The target is the biofilm/acid-resistance regulator AriR from Enterobacteriaceae, and the binder is a nanobody.

Target sequence: MLEDTTIHNAITDKALSSYFRSSGNLLEEESAVLGQAVTNLMLSGDNVNNKNIILSLIHSLETTSDILKADVIRKTLEIVLRYTADDM

Starting nanobody, the first current lead: QVQLVESGGGSVQPGGSLRLSCVVSGYVDSVALTGWFRQVPGKGLEWVSGITRRGGDTYYADSVKGRFTISQDNAKNTVYLQMNSLKPEDTAMYYCAAVTDDDDSDGPPFYWGKGTQVTVSS

Predicted structure:
Amino acid sequence: MLEDTTIHNAITDKALSSYFRSSGNLLEEESAVLGQAVTNLMLSGDNVNNKNIILSLIHSLETTSDILKADVIRKTLEIVLRYTADDM
Amino acid sequence: QVQLVESGGGSVQPGGSLRLSCVVSGYVDSVALTGWFRQVPGKGLEWVSGITRRGGDTYYADSVKGRFTISQDNAKNTVYLQMNSLKPEDTAMYYCAAVTDDDDSDGPPFYWGKGTQVTVSS
Repeated sequence: MLEDTTIHNAITDKALSSYFRSSGNLLEEESAVLGQAVTNLMLSGDNVNNKNIILSLIHSLETTSDILKADVIRKTLEIVLRYTADDM
Repeated sequence: QVQLVESGGGSVQPGGSLRLSCVVSGYVDSVALTGWFRQVPGKGLEWVSGITRRGGDTYYADSVKGRFTISQDNAKNTVYLQMNSLKPEDTAMYYCAAVTDDDDSDGPPFYWGKGTQVTVSS
């Protein structure tokens, strides 16, 4: 899907992008959450790096009152953290 | 800006326990998430654990789930990593890191401490 390709190409961390693309339907809801975060960053003109994705997901988690949605956001954030590493 | 100072590293035998501390100072209210990373010399950095400041939600790498526990005391601006059932594979320099909400896109990705060494050997 063209929108999926655009979102995945925007993500700086290619290992992260590849993990979500290779998951098929197993992470459908988590991929939608990630896609919304990436879209918001692109529209804001922010870099689509793991720091900004983490911040976007934390903001979403803090503003949702839906327990099931919050759980999907938490799962998405955990995956992003697994792929996050900065130079020391 | 924030500063992070780790402590509590040391040498233990396999199966032992250590508790790491990370004291956060400066603009602490800007911190959205504090986490732990580790590095074996000559190898890449590996994420270990994280905790959100406001919600207290905890996250763990698969390699440490069930053995490590992250917690925070926001009155003391301190994040802890309780490490139980330590294995030789846990030997590494452990770094505390913070993601802050008040930085622009030109700021550093993370603020980092200097690290504390954990050595697990028989």

Every structure and every verdict here was computed; nobody has tested at the bench whether any of these designs binds.

## R54Y with F110V

Residues are counted straight along each chain, not by an antibody scheme. The first mutant carried two swaps. Arg54, in the nanobody's CDR2, made only slight contact with the target's Glu62. Phe110, in CDR3, lay against the target's Thr84.

By the model, this mutant was far less likely to bind than the current lead, so neither swap was kept. The prediction gave no trustworthy placement, which leaves no new contacts to read. One possible reason is that valine offers less nonpolar surface than phenylalanine, but the tyrosine came along too, and the two effects can't be separated.

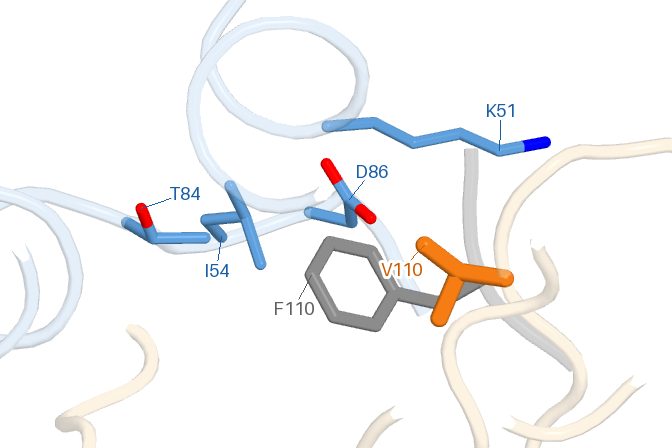
F110V in CDR3, with the old side chain in gray, the new one in orange and the target's Lys51, Ile54, Thr84 and Asp86 in blue. Only one of the repeated predictions is pictured each time, with dashes for its possible hydrogen bonds; only those that persist from model to model count as bonds in the text.

## D57Q with P108H

Asp57 in CDR2 packed against the target's Arg74 and formed a salt bridge with it. Pro108 in CDR3 held the target's Lys51 through a hydrogen bond from its own backbone. The swaps put glutamine at 57 and histidine at 108.

The model rated the pair less likely to bind, and the current lead stayed as it was. Again there was no reliable pose. Glutamine is neutral, so it can't replace aspartate's charge attraction to Arg74. That probably hurt, though histidine's share is unknown.

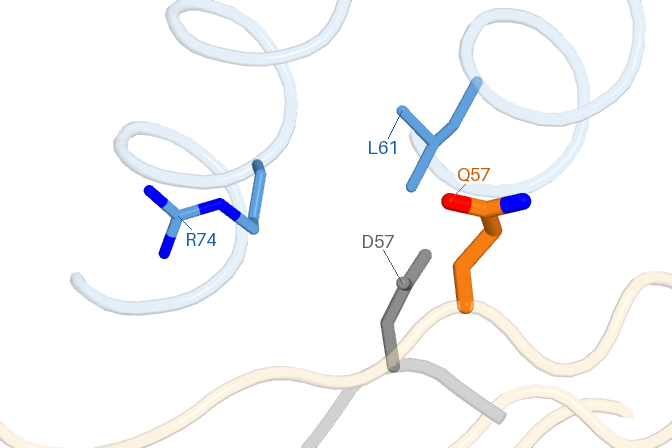
D57Q in CDR2, near the target's Leu61 and Arg74.

## L33Q

This was a single swap. Leu33 in CDR1 sat against two greasy target residues, Ile58 and Leu81, and glutamine took its place.

The mutant came out far less likely to bind, by the model, and the leucine stayed. No dependable pose emerged, but the chemistry suggests a reason: glutamine's polar end is a poor partner for a nonpolar patch. Because nothing else changed, the drop belongs to this swap.

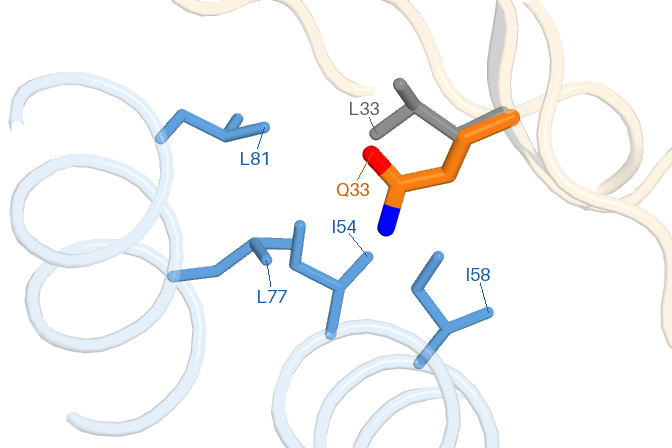
L33Q in CDR1, near the target's Ile54, Ile58, Leu77 and Leu81.

## R54S with V99F

Arg54 came up again, this time swapped for serine, still starting from that slight contact with Glu62. Alongside it, Val99 in CDR3, which rested on the target's Leu55, became phenylalanine.

Less likely to bind, said the model, and both swaps were dropped. With no confident placement, the contacts can't explain why. Serine does lose arginine's positive charge beside the acidic Glu62, and phenylalanine may be too bulky at 99, but this mutant can't tell us which mattered.

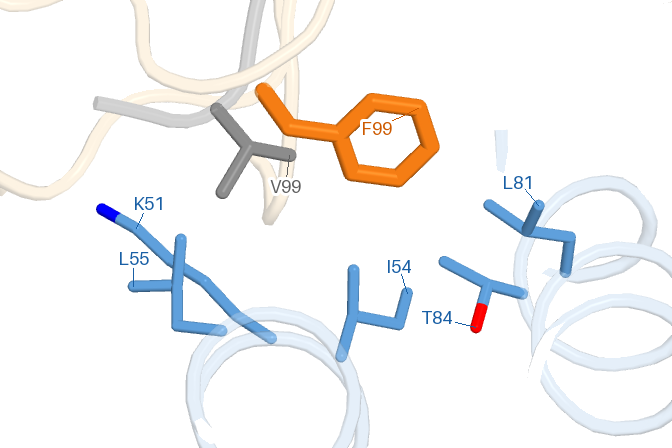
V99F in CDR3, near the target's Lys51, Ile54, Leu55, Leu81 and Thr84.

## D29S with T52S

Asp29 in CDR1 had no steady contact with the target. Thr52 in CDR2 packed on the target's Ile58. Both became serine.

The model saw about the same likelihood of binding, so the current lead was left unchanged. Ser52 lost the contact with Ile58, as might be expected of a smaller side chain, and the nanobody's Tyr59 let go of Leu81. In exchange, Asp57 picked up packing on Leu61. These shifts may roughly have balanced out.

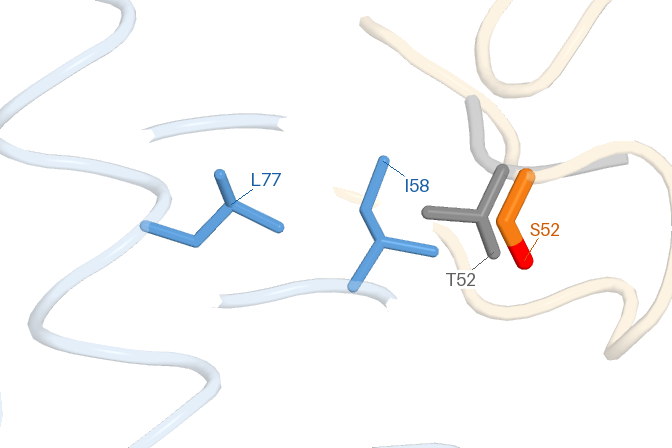
T52S in CDR2, near the target's Ile58 and Leu77.

## P109D

Pro109, near the end of CDR3, only brushed the target's Lys51. A single swap made it aspartate.

This mutant was far more likely to bind, by the model, and it became the current lead, with Asp109 carried forward. The new side chain packed properly against Lys51. Opposite charges are a likely reason, although the model showed close packing there and not a defined salt bridge.

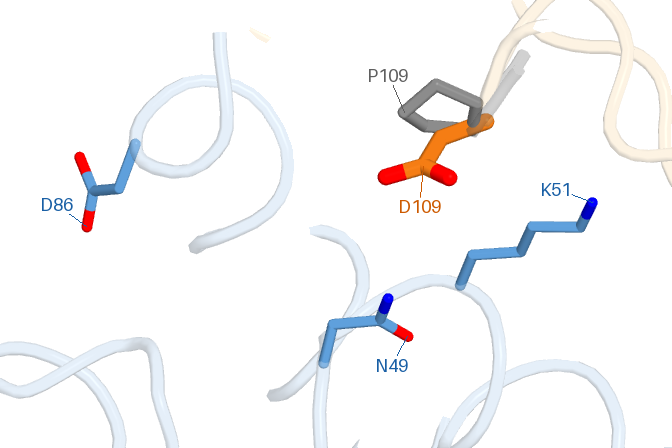
P109D in CDR3, near the target's Asn49, Lys51 and Asp86.

## Y59T with V99F

Tyr59 in CDR2 covered a broad stretch of target helix: Arg74, Leu77, Glu78 and Leu81. It became threonine. Val99, still packed on Leu55, was swapped for phenylalanine once more.

By the model's reckoning the result was less likely to bind, and neither swap was kept. Thr59 lost Arg74 but held the other three residues. Phe99 actually gained contacts, reaching Lys51 and Ile54 as well as Leu55. So more contact at 99 did not bring a better verdict, and the smaller, more polar residue at 59 may have been part of the cost.

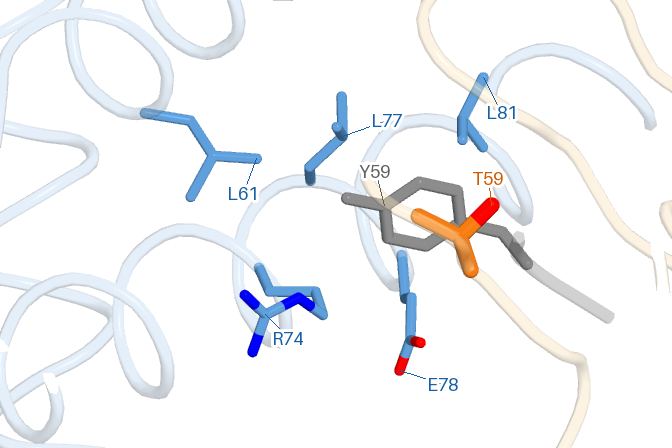
Y59T in CDR2, near the target's Leu61, Arg74, Leu77, Glu78 and Leu81.

## T52I with G55R

Thr52 packed on Ile58, and its CDR2 neighbour Gly55 had no steady contact. The swaps brought in isoleucine and arginine.

There was no real change in how likely the mutant was to bind, by the model, and the current lead stood. Ile52 kept its hold on Ile58. The Arg55 side chain made a hydrogen bond to the backbone of Leu61 and packed on Leu61 and Glu62, but it also came close to the target's Arg74. Repulsion between the two positive charges may have cancelled some of the gain.

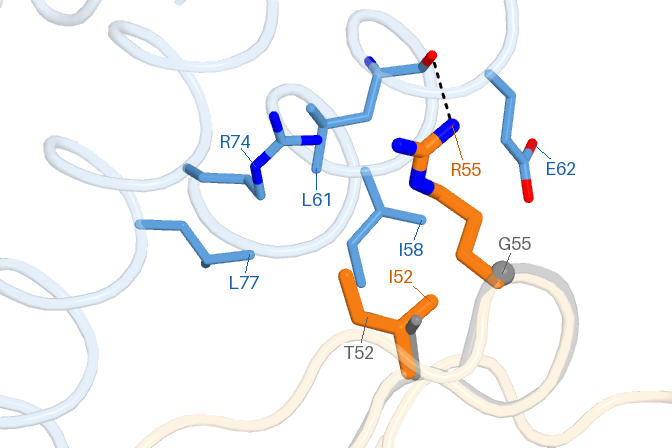
T52I and G55R in CDR2, near the target's Ile58, Leu61, Glu62, Arg74 and Leu77.

## Y59D with D101N

Tyr59 still spanned Arg74, Leu77, Glu78 and Leu81. Asp101 in CDR3 packed on Leu55 and shared a hydrogen bond with the target's His59. This mutant put aspartate at 59 and asparagine at 101.

The model called it far less likely to bind, so both original residues stayed. No usable pose came back. A negative charge at 59 would sit poorly beside leucines and the acidic Glu78, which is a plausible reason, but the swap at 101 clouds it.

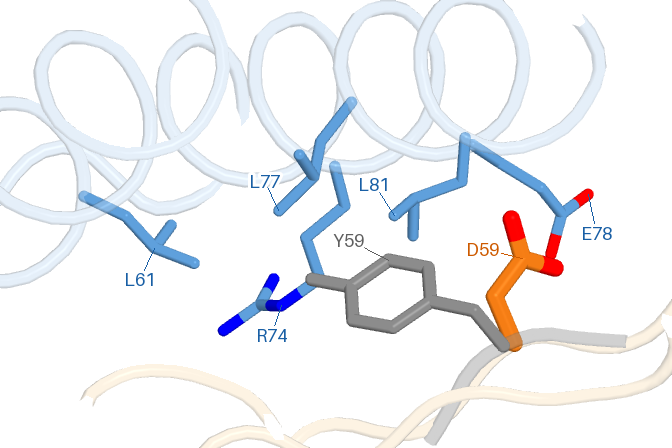
Y59D in CDR2, near the target's Leu61, Arg74, Leu77, Glu78 and Leu81.

## T52I with D101G

Here was T52I again, at the spot facing Ile58, now paired with glycine in place of Asp101 and its contacts with Leu55 and His59.

Binding became less likely, by the model, and the current lead was kept. Ile52 still packed on Ile58, while Gly101 retained only a faint touch on Leu55. Glycine has no side chain to do aspartate's work, so position 101 is the likelier culprit, though no mutant tested it alone.

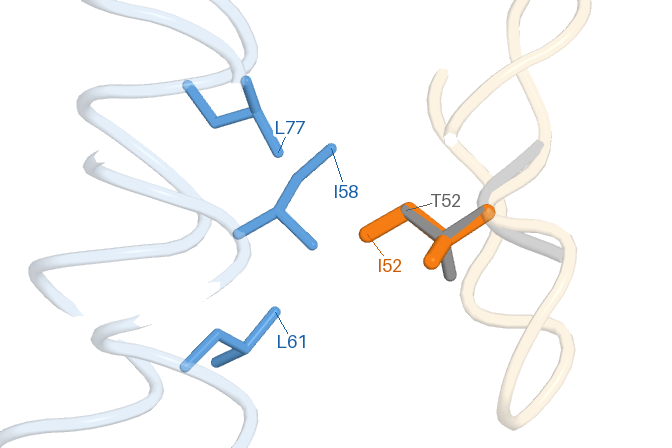
T52I in CDR2, near the target's Ile58, Leu61 and Leu77.

## T100D

Thr100 in CDR3 grazed Lys51 and Leu55. Aspartate replaced it, with no other swap.

The mutant was far less likely to bind, by the model, and threonine stayed. Yet Asp100 formed a salt bridge with Lys51, and Asp57 gained packing on Leu61. The contacts don't explain this result. It does warn us that a new salt bridge is no guarantee of a better prediction.

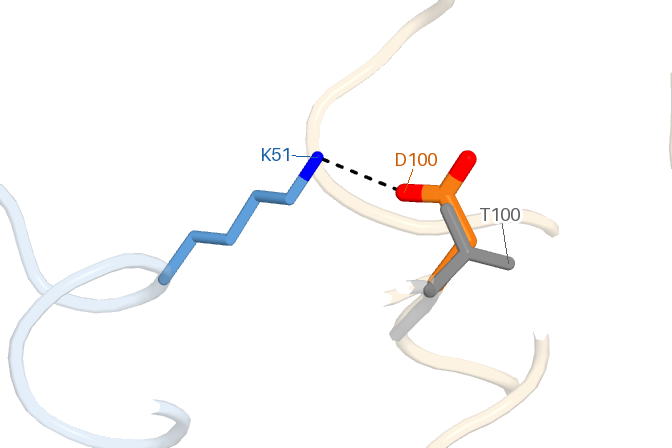
T100D in CDR3, near the target's Lys51.

## T100V

The same position was tried with valine, close to threonine in size but nonpolar.

By the model it was about as likely to bind as the current lead, which therefore stayed put. Val100 kept the same light touches on Lys51 and Leu55, and Phe110 added packing on Met88. With so little contact at 100, trading a hydroxyl for a methyl group probably made little difference.

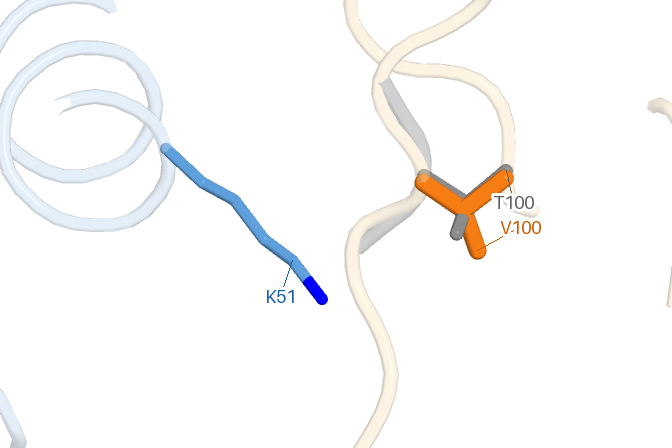
T100V in CDR3, near the target's Lys51.

## Y59M with T100L

Tyr59, with its four helix contacts, became methionine, and the lightly touching Thr100 became leucine.

This pair was more likely to bind, by the model, and both swaps went into the new current lead. Met59 kept Arg74, Leu77 and Glu78 but gave up Leu81, and Leu100 still made only light contact. Elsewhere, Arg54 now packed on Glu62, Asp57 on Leu61 and Phe110 on Met88, while Phe37 and Leu45 each lost a contact. Methionine's nonpolar chain suits the leucine there, but the credit can't be divided between the swaps.

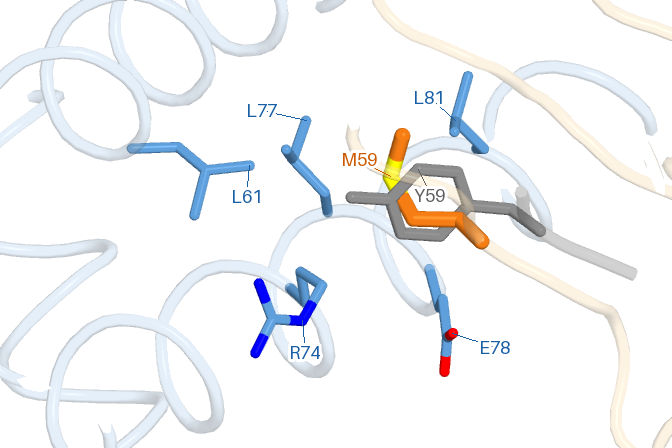
Y59M in CDR2, near the target's Leu61, Arg74, Leu77, Glu78 and Leu81.

## M59V with V99L

Met59 packed on Arg74, Leu77 and Glu78, and Val99 on Leu55. They became valine and leucine.

Once more the model found binding more likely, and both swaps were carried forward. Val59 held the same three residues. Leu99 reached Lys51 and Ile54 as well as Leu55, so its longer nonpolar side chain may have helped. There were costs too: Phe110 lost Thr84, and Asp62 came near the like-charged Glu78.

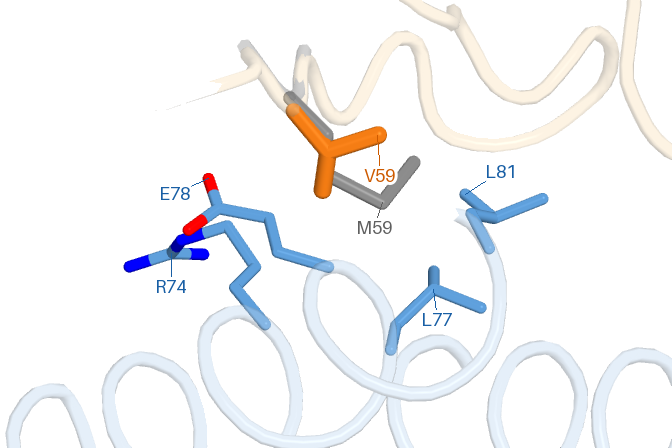
M59V in CDR2, near the target's Arg74, Leu77, Glu78 and Leu81.

## G107A

Gly107 in CDR3 had no steady contact with the target. Alanine added one methyl group.

The likelihood of binding was about level, by the model, and glycine stayed in the current lead. Ala107 made no steady contact either, which fits the flat result.

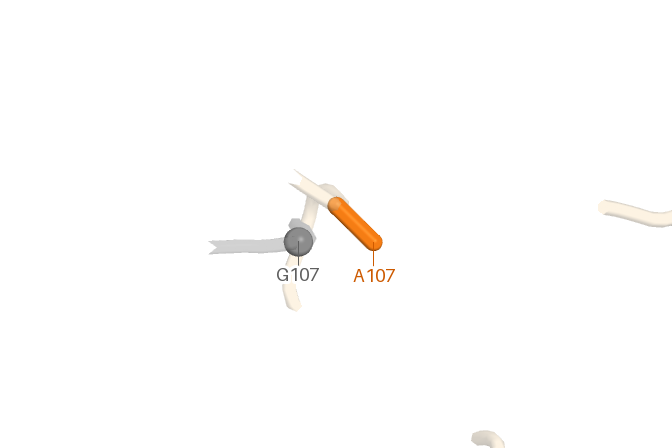
G107A in CDR3, with no target residue close enough to be drawn.

## L99Y

Leu99, packed on Lys51, Ile54 and Leu55, was swapped alone for tyrosine.

The model put this mutant far less likely to bind, and leucine was kept. Tyr99 lost Leu55, and the nanobody's Leu33 lost Leu81. Tyrosine is bulkier and carries a polar hydroxyl, so it probably fits this nonpolar spot less well.

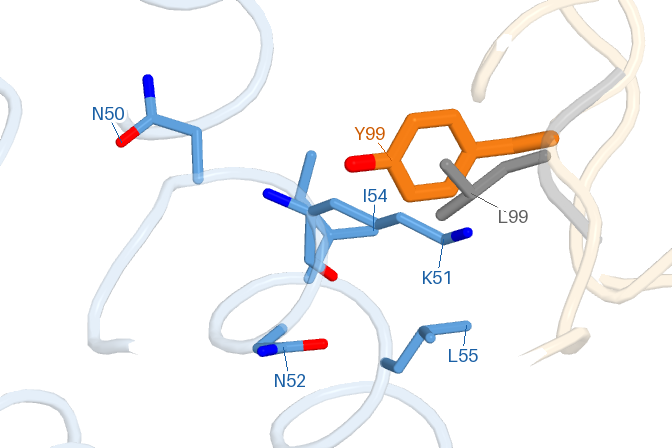
L99Y in CDR3, near the target's Asn50, Lys51, Asn52, Ile54 and Leu55.

## Where the lead ended up

The final lead was the M59V with V99L mutant, which differs from the start by Y59V, V99L, T100L and P109D. The model rated it far more likely to bind than the starting nanobody.

Final nanobody sequence: QVQLVESGGGSVQPGGSLRLSCVVSGYVDSVALTGWFRQVPGKGLEWVSGITRRGGDTVYADSVKGRFTISQDNAKNTVYLQMNSLKPEDTAMYYCAALLDDDDSDGPDFYWGKGTQVTVSS

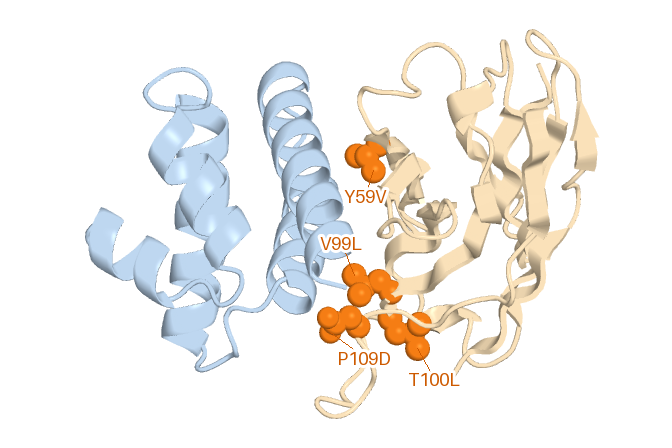
The whole final complex, with the target in pale blue, the nanobody in pale orange and the side chains that differ from the start as orange spheres.

## What this target wants from a binder

The predictions favor a nonpolar core. Leu33 should stay nonpolar against Ile58 and Leu81, since glutamine alone was heavily penalized. At 99, leucine looks best against Ile54 and Leu55; tyrosine failed alone, and phenylalanine sat in two weaker pairs. At 59, methionine and then valine appeared in improved pairs, while threonine and aspartate appeared in weaker ones, so a nonpolar side chain seems safest.

Charge has to be placed with care. Asp109 beside Lys51 is the clearest single gain, yet aspartate at 100 was strongly disfavored despite its salt bridge to the same lysine. Position 100 accepted valine, and leucine came in with an improved pair. Keeping Asp57 near Arg74, Arg54 near Glu62, and Asp101 and Phe110 in CDR3 is sensible, though those positions were only changed alongside others.

Positions 52 and 107 looked tolerant of small changes, and arginine at 55 brought new contacts without a better verdict. Above all, avoid polar or oversized side chains in the greasy patch, and don't judge a swap by its number of contacts alone.